Biochemist: Which surface does this binder cover? The target is a DUF1127 domain-containing protein from Caulobacteraceae, and the design is an 83-residue minibinder.

Target: MAGWVIAVLLERPGARAPARRYFAVGRAERAEAEWTAVDMAIGLGEQVCASPVGGQEPVEAMAELSAARMKTLGLAPGERRDLGELRPRRWLSR

Starting design: MEEEVERIFEEAIRAAKEGNKEALELLVSAFEKFGGRLPRKLRQRLRWLGWAAKEEEGISSEVLVKKIEEVKERFLEFFRRRQ

This is the structural model for those sequences.
């Protein structure tokens, strides 16, 4: 069982630059994890950027998580977790 | 409007069960005709689902059908609450 850490680029009213939000998704299929992260961002009331901004993609798979890493990090299979807007270094390290 | 929305979703679901990922493009195009009549959250969900379905290692047909059904249910809940 594998998972993904996905970054979603968000437009914010009144902000001069987009924000980046991170999600962990316990689904092996990359595209499913990417859509799941977008779905989560939309559910939070955010607007996902329609195109790249400053070289950053609107949706980006940052890391694949092995089953062992998921167990260590406490991500259950099928779980969806909002990691916030700070780069989640623990989730992105090997 | 609700009846037309249900028909469009049913057509997309049927096509997805047959493995036709182009049905998502038709679904997105059909809802673009509703523009400002559609909730922003639902428009975003549909557009990004279409994108995910077209990736080289994209969503399998089985998962795609499940996701379309989930979006359909959110759409129907939206209309029920507006009664």
């Amino acid at each position: 069982m594998a998972g993904w850490v996905i970054a979603v680029l968000l437009e914010r009213p009144g902000a001069r630059a987009p924000a980046r939000r991170y999600f962990a998704v316990g689904r092996a299929e990359r595209a499913e994890a990417e859509w799941t992260a977008v779905d989560m961002a939309i559910g939070l009331g955010e607007q996902v950027c329609a195109s790249p901004v400053g070289g950053q993609e609107p949706v980006e798979a940052m890391a694949e998580l092995s089953a062992a890493r998921m167990k260590t990090l406490g991500l259950a299979p099928g779980e969806r977790r909002d990691l916030g807007e700070l780069r989640p270094r623990r989730w992105l390290s090997r | 409007m609700e009846e037309e929305v249900e028909r469009i979703f049913e057509e997309a679901i049927r096509a997805a069960k047959e493995g036709n990922k182009e049905a998502l493009e038709l679904l997105v195009s059909a809802f673009e005709k509703f523009g400002g009549r559609l909730p922003r959250k639902l428009r975003q969900r549909l557009r990004w689902l279409g994108w995910a379905a077209k990736e080289e290692e994209g969503i399998s047909s089985e998962v795609l059908v499940k996701k379309i059904e989930e979006v359909k249910e959110r759409f129907l809940e939206f209309f029920r609450r507006r009664q």

Structural biologist: Its third and fourth helices cover a target helix and neighboring loops. There the target's W35, V38 and I42 offer nonpolar surface beside acidic E32 and D39. All structures and binding changes here are computed, not measured.

Biochemist: In the first trial, how does K67H/R74A bind compared with the start?

Structural biologist: More weakly, by prediction, so the start remains the working design. The edits remove salt bridges from binder K67 to target E32 and from binder R74 to target D39. The variant cannot be placed reliably, so its contacts are unknown.

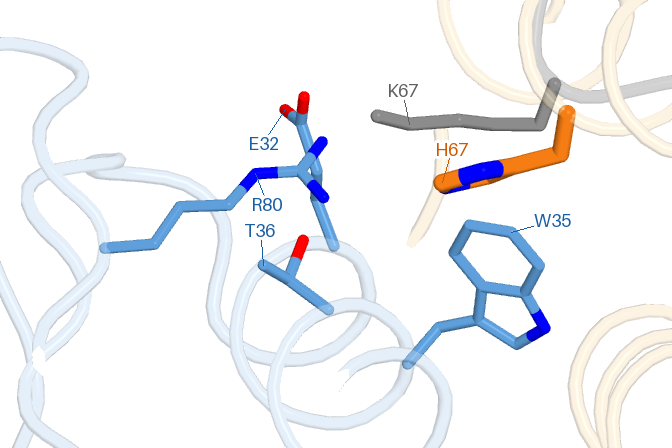
K67H overlaid on the earlier pose near target E32 and W35, with the old side chain gray, the new orange and target residues blue. Here and below, any dashes link polar atoms that lie close in one sampled model; the text follows the consensus of the predictions, so the two can differ.

Biochemist: Does K67M strengthen or weaken the complex?

Structural biologist: It strengthens the modelled complex and is kept. Methionine gives up the salt bridge to target E32 but still rests against target W35, without lysine's positive charge near target R80. Binder K66 takes over the bridge. A nonpolar side chain probably suits that spot beside the indole ring.

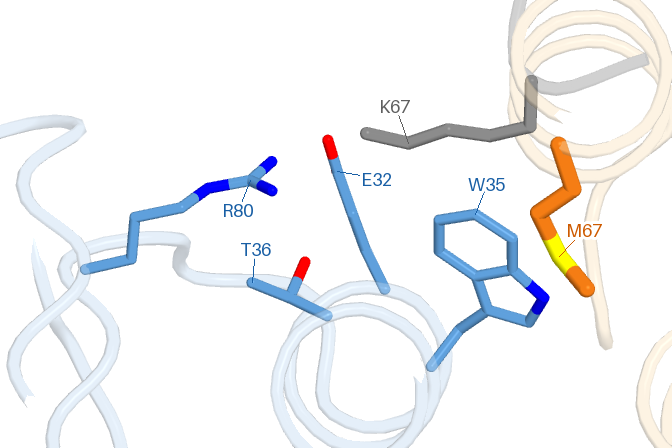
K67M beside target E32, W35 and R80.

Biochemist: Is K41Y/E70R worth synthesizing for tighter binding?

Structural biologist: No, predicted binding is far worse, so both are dropped. Binder K41 touches target I42 and hydrogen-bonds to the target's G43 backbone, while binder E70 grazes target W35. No dependable pose shows what their replacements do.

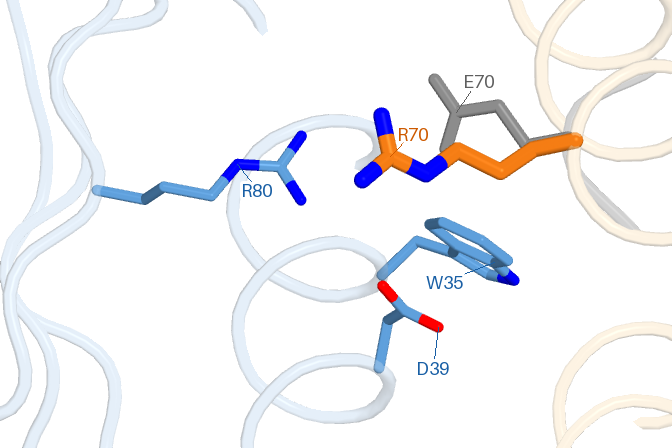
E70R overlaid on the earlier pose near target W35, D39 and R80.

Biochemist: How does binding shift, if at all, with R45Y/S60P?

Structural biologist: It shifts upward in the prediction, and both are kept. Tyrosine trades arginine's salt bridge with target D39 for packing and a hydrogen bond there, retains target I42 and reaches target W35. Proline settles against target E29, which serine only brushed. Either gain might outweigh the two hydrogen bonds to target backbone lost elsewhere.

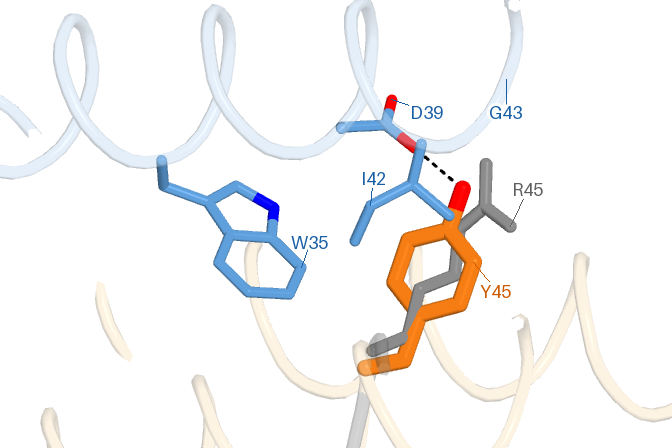
R45Y beside target W35, D39 and I42.

Biochemist: How would R40M/K41R/L49Q/R74H change engagement?

Structural biologist: It greatly weakens predicted engagement, and the working design stands. Beforehand, binder R40 hydrogen-bonds to target Q47 and binder R74 pairs with target D39, while the other two positions touch target I42 and, faintly, W35. With four edits and an uncertain pose, I cannot single out a cause.

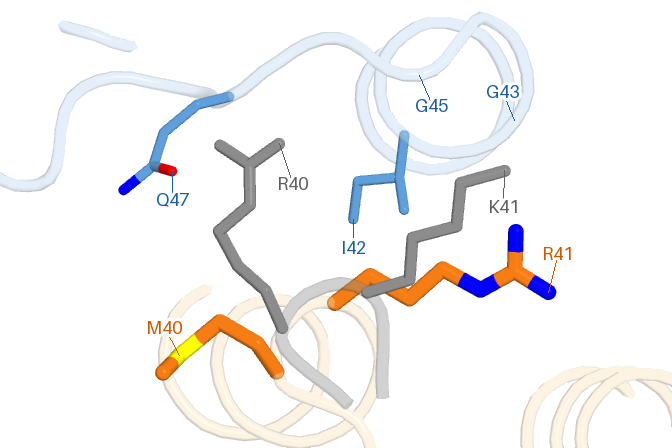
K41R and R40M overlaid on the earlier pose near target I42 and Q47.

Biochemist: Does E2I/E77R add or sacrifice binding strength?

Structural biologist: Computed strength improves, and both carry forward. Neither position makes lasting contact with the target before or after, so the contacts don't explain it.

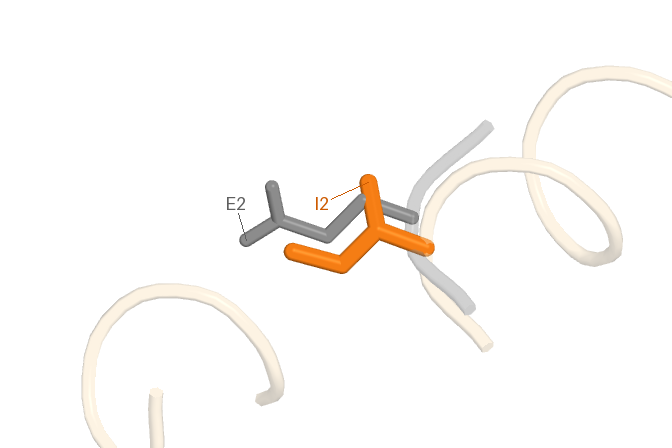
E2I, with the old binder overlaid on the new pose and no target residue close enough to draw.

Biochemist: How does R40Y/E70Q compare with the working design?

Structural biologist: It is expected to bind more weakly and is set aside. Tyrosine preserves the hydrogen bond to target Q47, and glutamine the one to target W35. The cost may be indirect: binder Q44 loses its bond to the target's V48 backbone, and binder R47 leaves target A50.

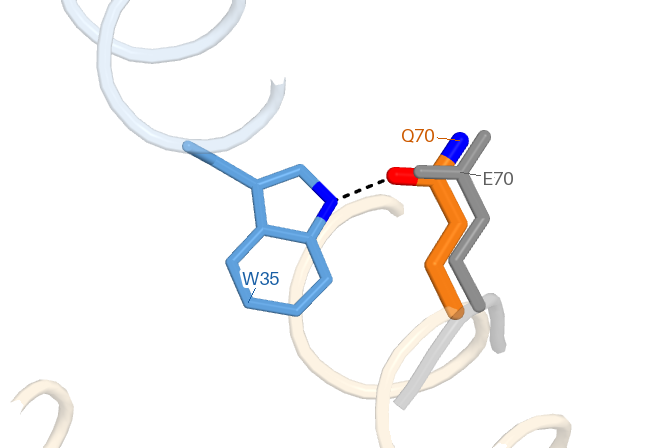
E70Q beside target W35.

Biochemist: Does W51Y strengthen or weaken the complex?

Structural biologist: It is predicted to strengthen it, and stays. Tryptophan lay against target P52 and P58 and bonded to the target's A50 backbone. Tyrosine keeps the P58 contact and hydrogen-bonds to target E57. A ring tipped with a hydroxyl seems well matched to a proline beside a carboxylate.

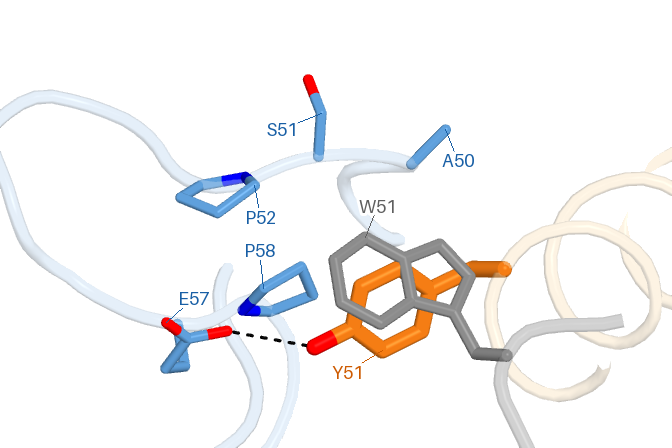
W51Y among target A50, P52, E57 and P58.

Biochemist: Would W48Y be worth making?

Structural biologist: Likely yes: predicted binding improves, and it joins the working design. Both rings contact target W35, V38 and V59. The smaller ring may fit more comfortably, but the contacts reveal no reason.

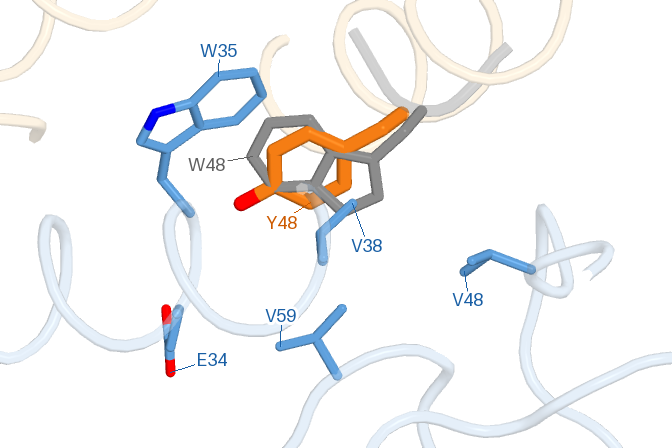
W48Y among target W35, V38 and V59.

Biochemist: Does binding shift with R74A?

Structural biologist: Sharply downward, by prediction, so arginine stays. Alanine cannot reach target D39, and the salt bridge disappears. Since this edit comes alone, it suggests that the charge pair matters greatly.

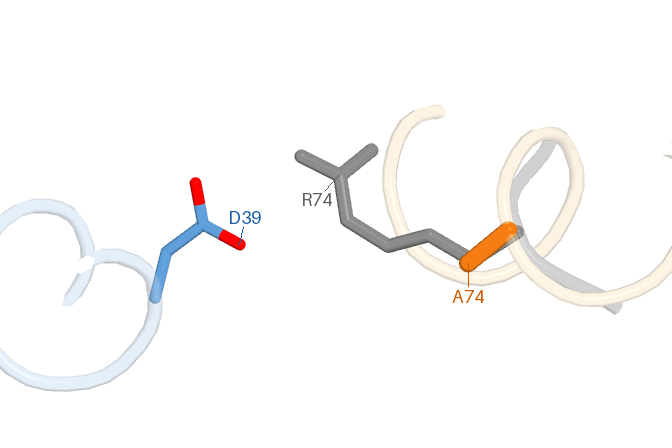
R74A near target D39.

Biochemist: What would Y45K/Y51W do to engagement?

Structural biologist: Modelled engagement is much weaker, so both tyrosines remain. The edits replace one ring spanning target W35, D39 and I42 and another meeting target E57 and P58. The new arrangement is too uncertain to describe.

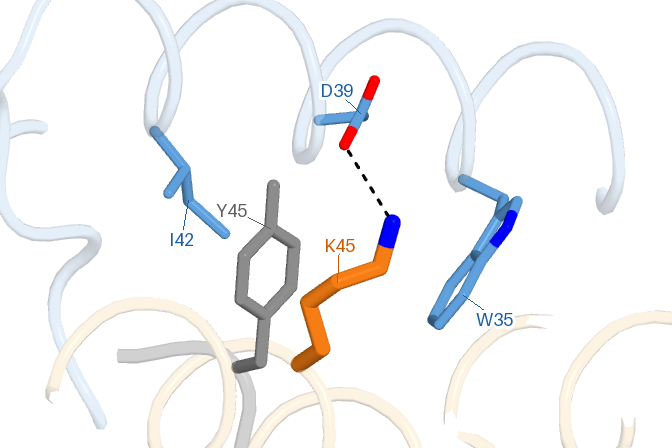
Y45K near target W35, D39 and I42.

Biochemist: Is strength gained or sacrificed with K41N/E57T/I59V/V63L?

Structural biologist: Much predicted strength is sacrificed, and none is kept. Asparagine loses lysine's bond to the target's G43 backbone, and threonine loses the salt bridge from binder E57 to target R30. Valine and leucine preserve their predecessors' contacts around target A31. The polar losses are plausible causes, though neither is isolated.

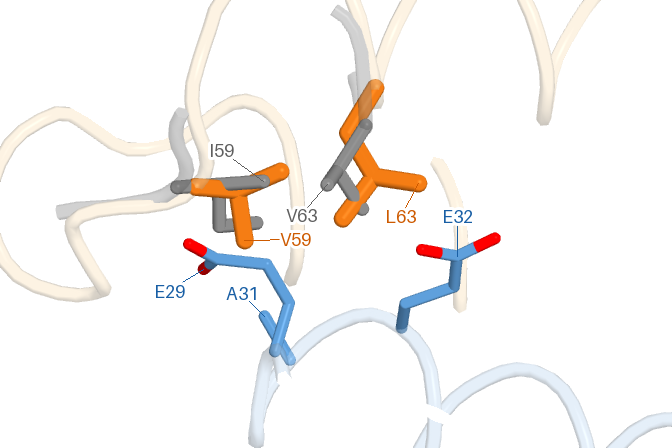
V63L and I59V near target E29, A31 and E32.

Biochemist: How does G36P/R40K/R47E/R74K bind relative to the working design?

Structural biologist: More tightly in the prediction, and all four carry forward. Binder K74 maintains the salt bridge to target D39, and binder position 36 still has no stable contact. R40K loses a hydrogen bond to target Q47, and R47E a salt bridge to target E11. However, binder Q44 gains bonds to the target's Q47 and E46 backbone, which may compensate.

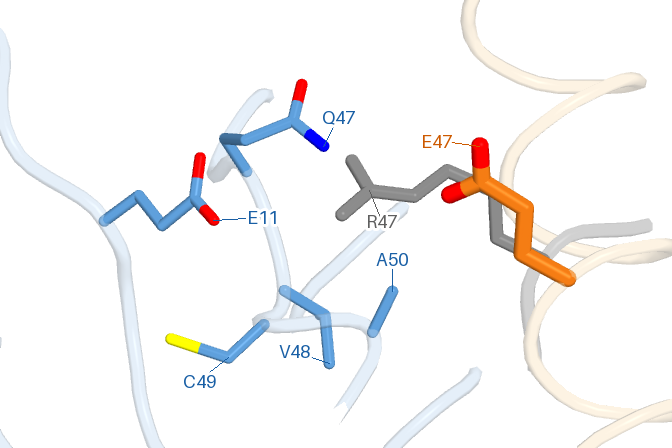
R47E near target E11, Q47 and A50.

Biochemist: Is the complex stronger or weaker with Y48L?

Structural biologist: Far weaker, as modelled, so tyrosine stays. Leucine touches target V48 in place of target W35, V38 and V59. Tryptophan and tyrosine both reach those three, suggesting that this patch needs an aromatic ring's breadth.

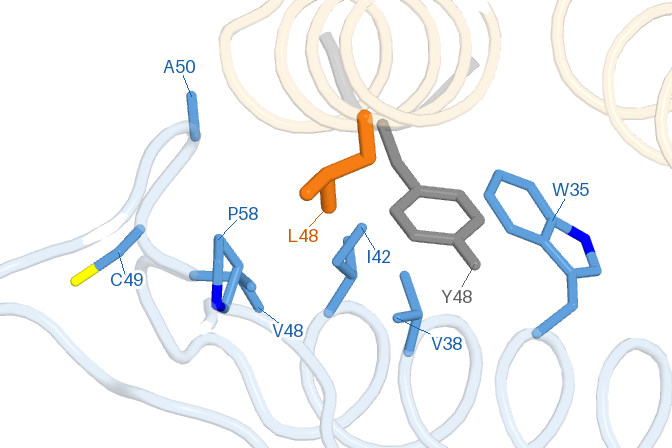
Y48L among target W35, V38 and V48.

Biochemist: Does E47K/Y51V merit synthesis?

Structural biologist: No, it is predicted to bind worse and is dropped. Lysine gains a salt bridge to target E11 and a bond to the target's V48 backbone. But valine touches target A50 in place of target E57 and P58, and binder Q44 loses two hydrogen bonds. Those losses may outweigh the gains.

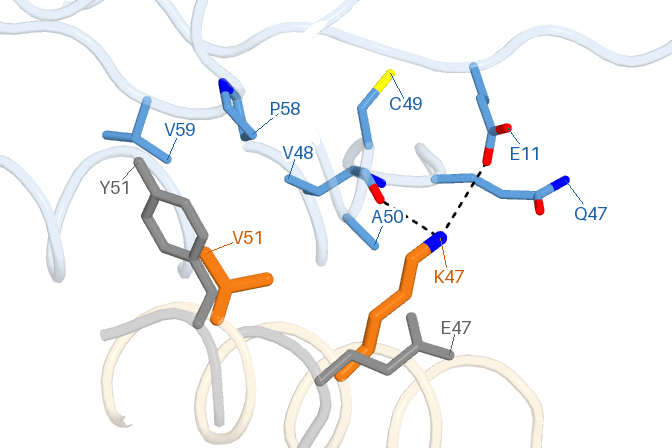
E47K and Y51V near target E11, V48, A50 and P58.

Biochemist: Which way, if any, does Q44M/Y51F/E70H/K74I shift binding?

Structural biologist: Steeply downward, by prediction, leaving the working design unchanged. The original side chains make polar contacts with the target's E46 to V48 loop, E57, W35 and D39, respectively. Their mostly nonpolar replacements probably cannot reproduce these, though no trustworthy pose emerges.

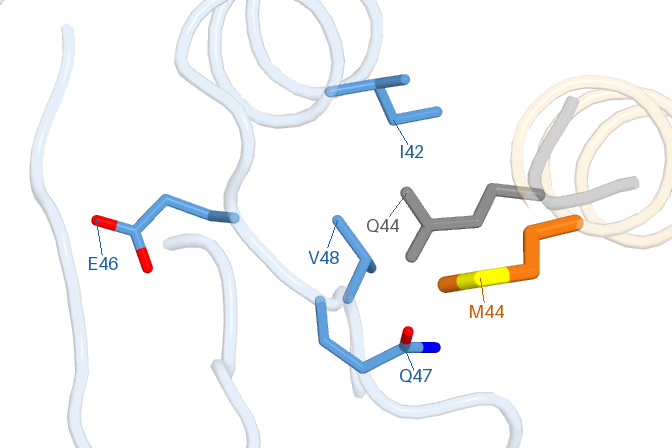
Q44M overlaid on the earlier pose near target E46, Q47 and V48.

Biochemist: How would Y45N affect engagement?

Structural biologist: It weakens computed engagement greatly and is not kept. Asparagine still hydrogen-bonds to target D39 but loses the ring's packing against target W35, D39 and I42. The hydrogen bond alone appears insufficient.

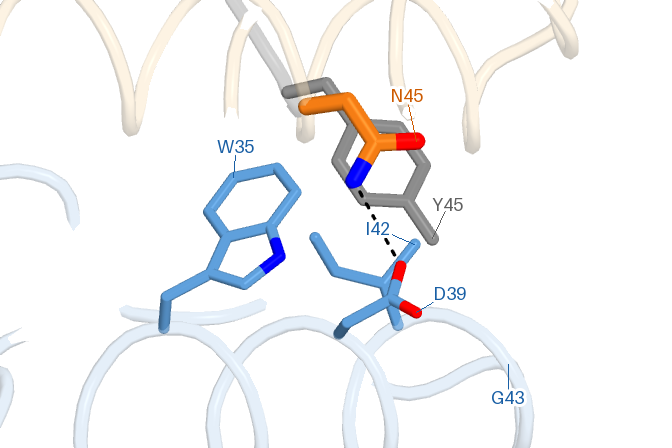
Y45N beside target W35, D39 and I42.

Biochemist: Which design is best overall?

Structural biologist: The one carrying E2I/G36P/R40K/R45Y/R47E/W48Y/W51Y/S60P/K67M/R74K/E77R. It is predicted to bind far better than the start, with a confidently modelled interface.

Final design: MIEEVERIFEEAIRAAKEGNKEALELLVSAFEKFGPRLPKKLRQYLEYLGYAAKEEEGIPSEVLVKMIEEVKEKFLRFFRRRQ

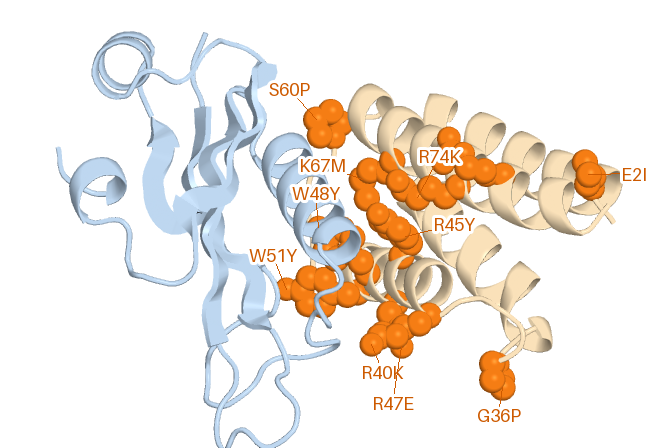
The final complex, with the target pale blue, the binder pale orange and side chains that differ from the start as orange spheres.

Biochemist: What does this target want from a binder?

Structural biologist: The predictions favor covering target W35 and its nonpolar neighbors with binder Y45, Y48 and M67. Tyrosine is preferred to tryptophan at binder positions 48 and 51, and at 51 it hydrogen-bonds to target E57. Binder position 74 appears to need a positive side chain, arginine or lysine, facing target D39. Binder Q44 hydrogen-bonds to the target's E46 to V48 loop and looks worth preserving, although no trial isolates it.

The predictions disfavor replacing the rings at binder positions 45 and 48 with smaller, nonaromatic side chains, removing the charge at 74, or stripping several polar contacts at once.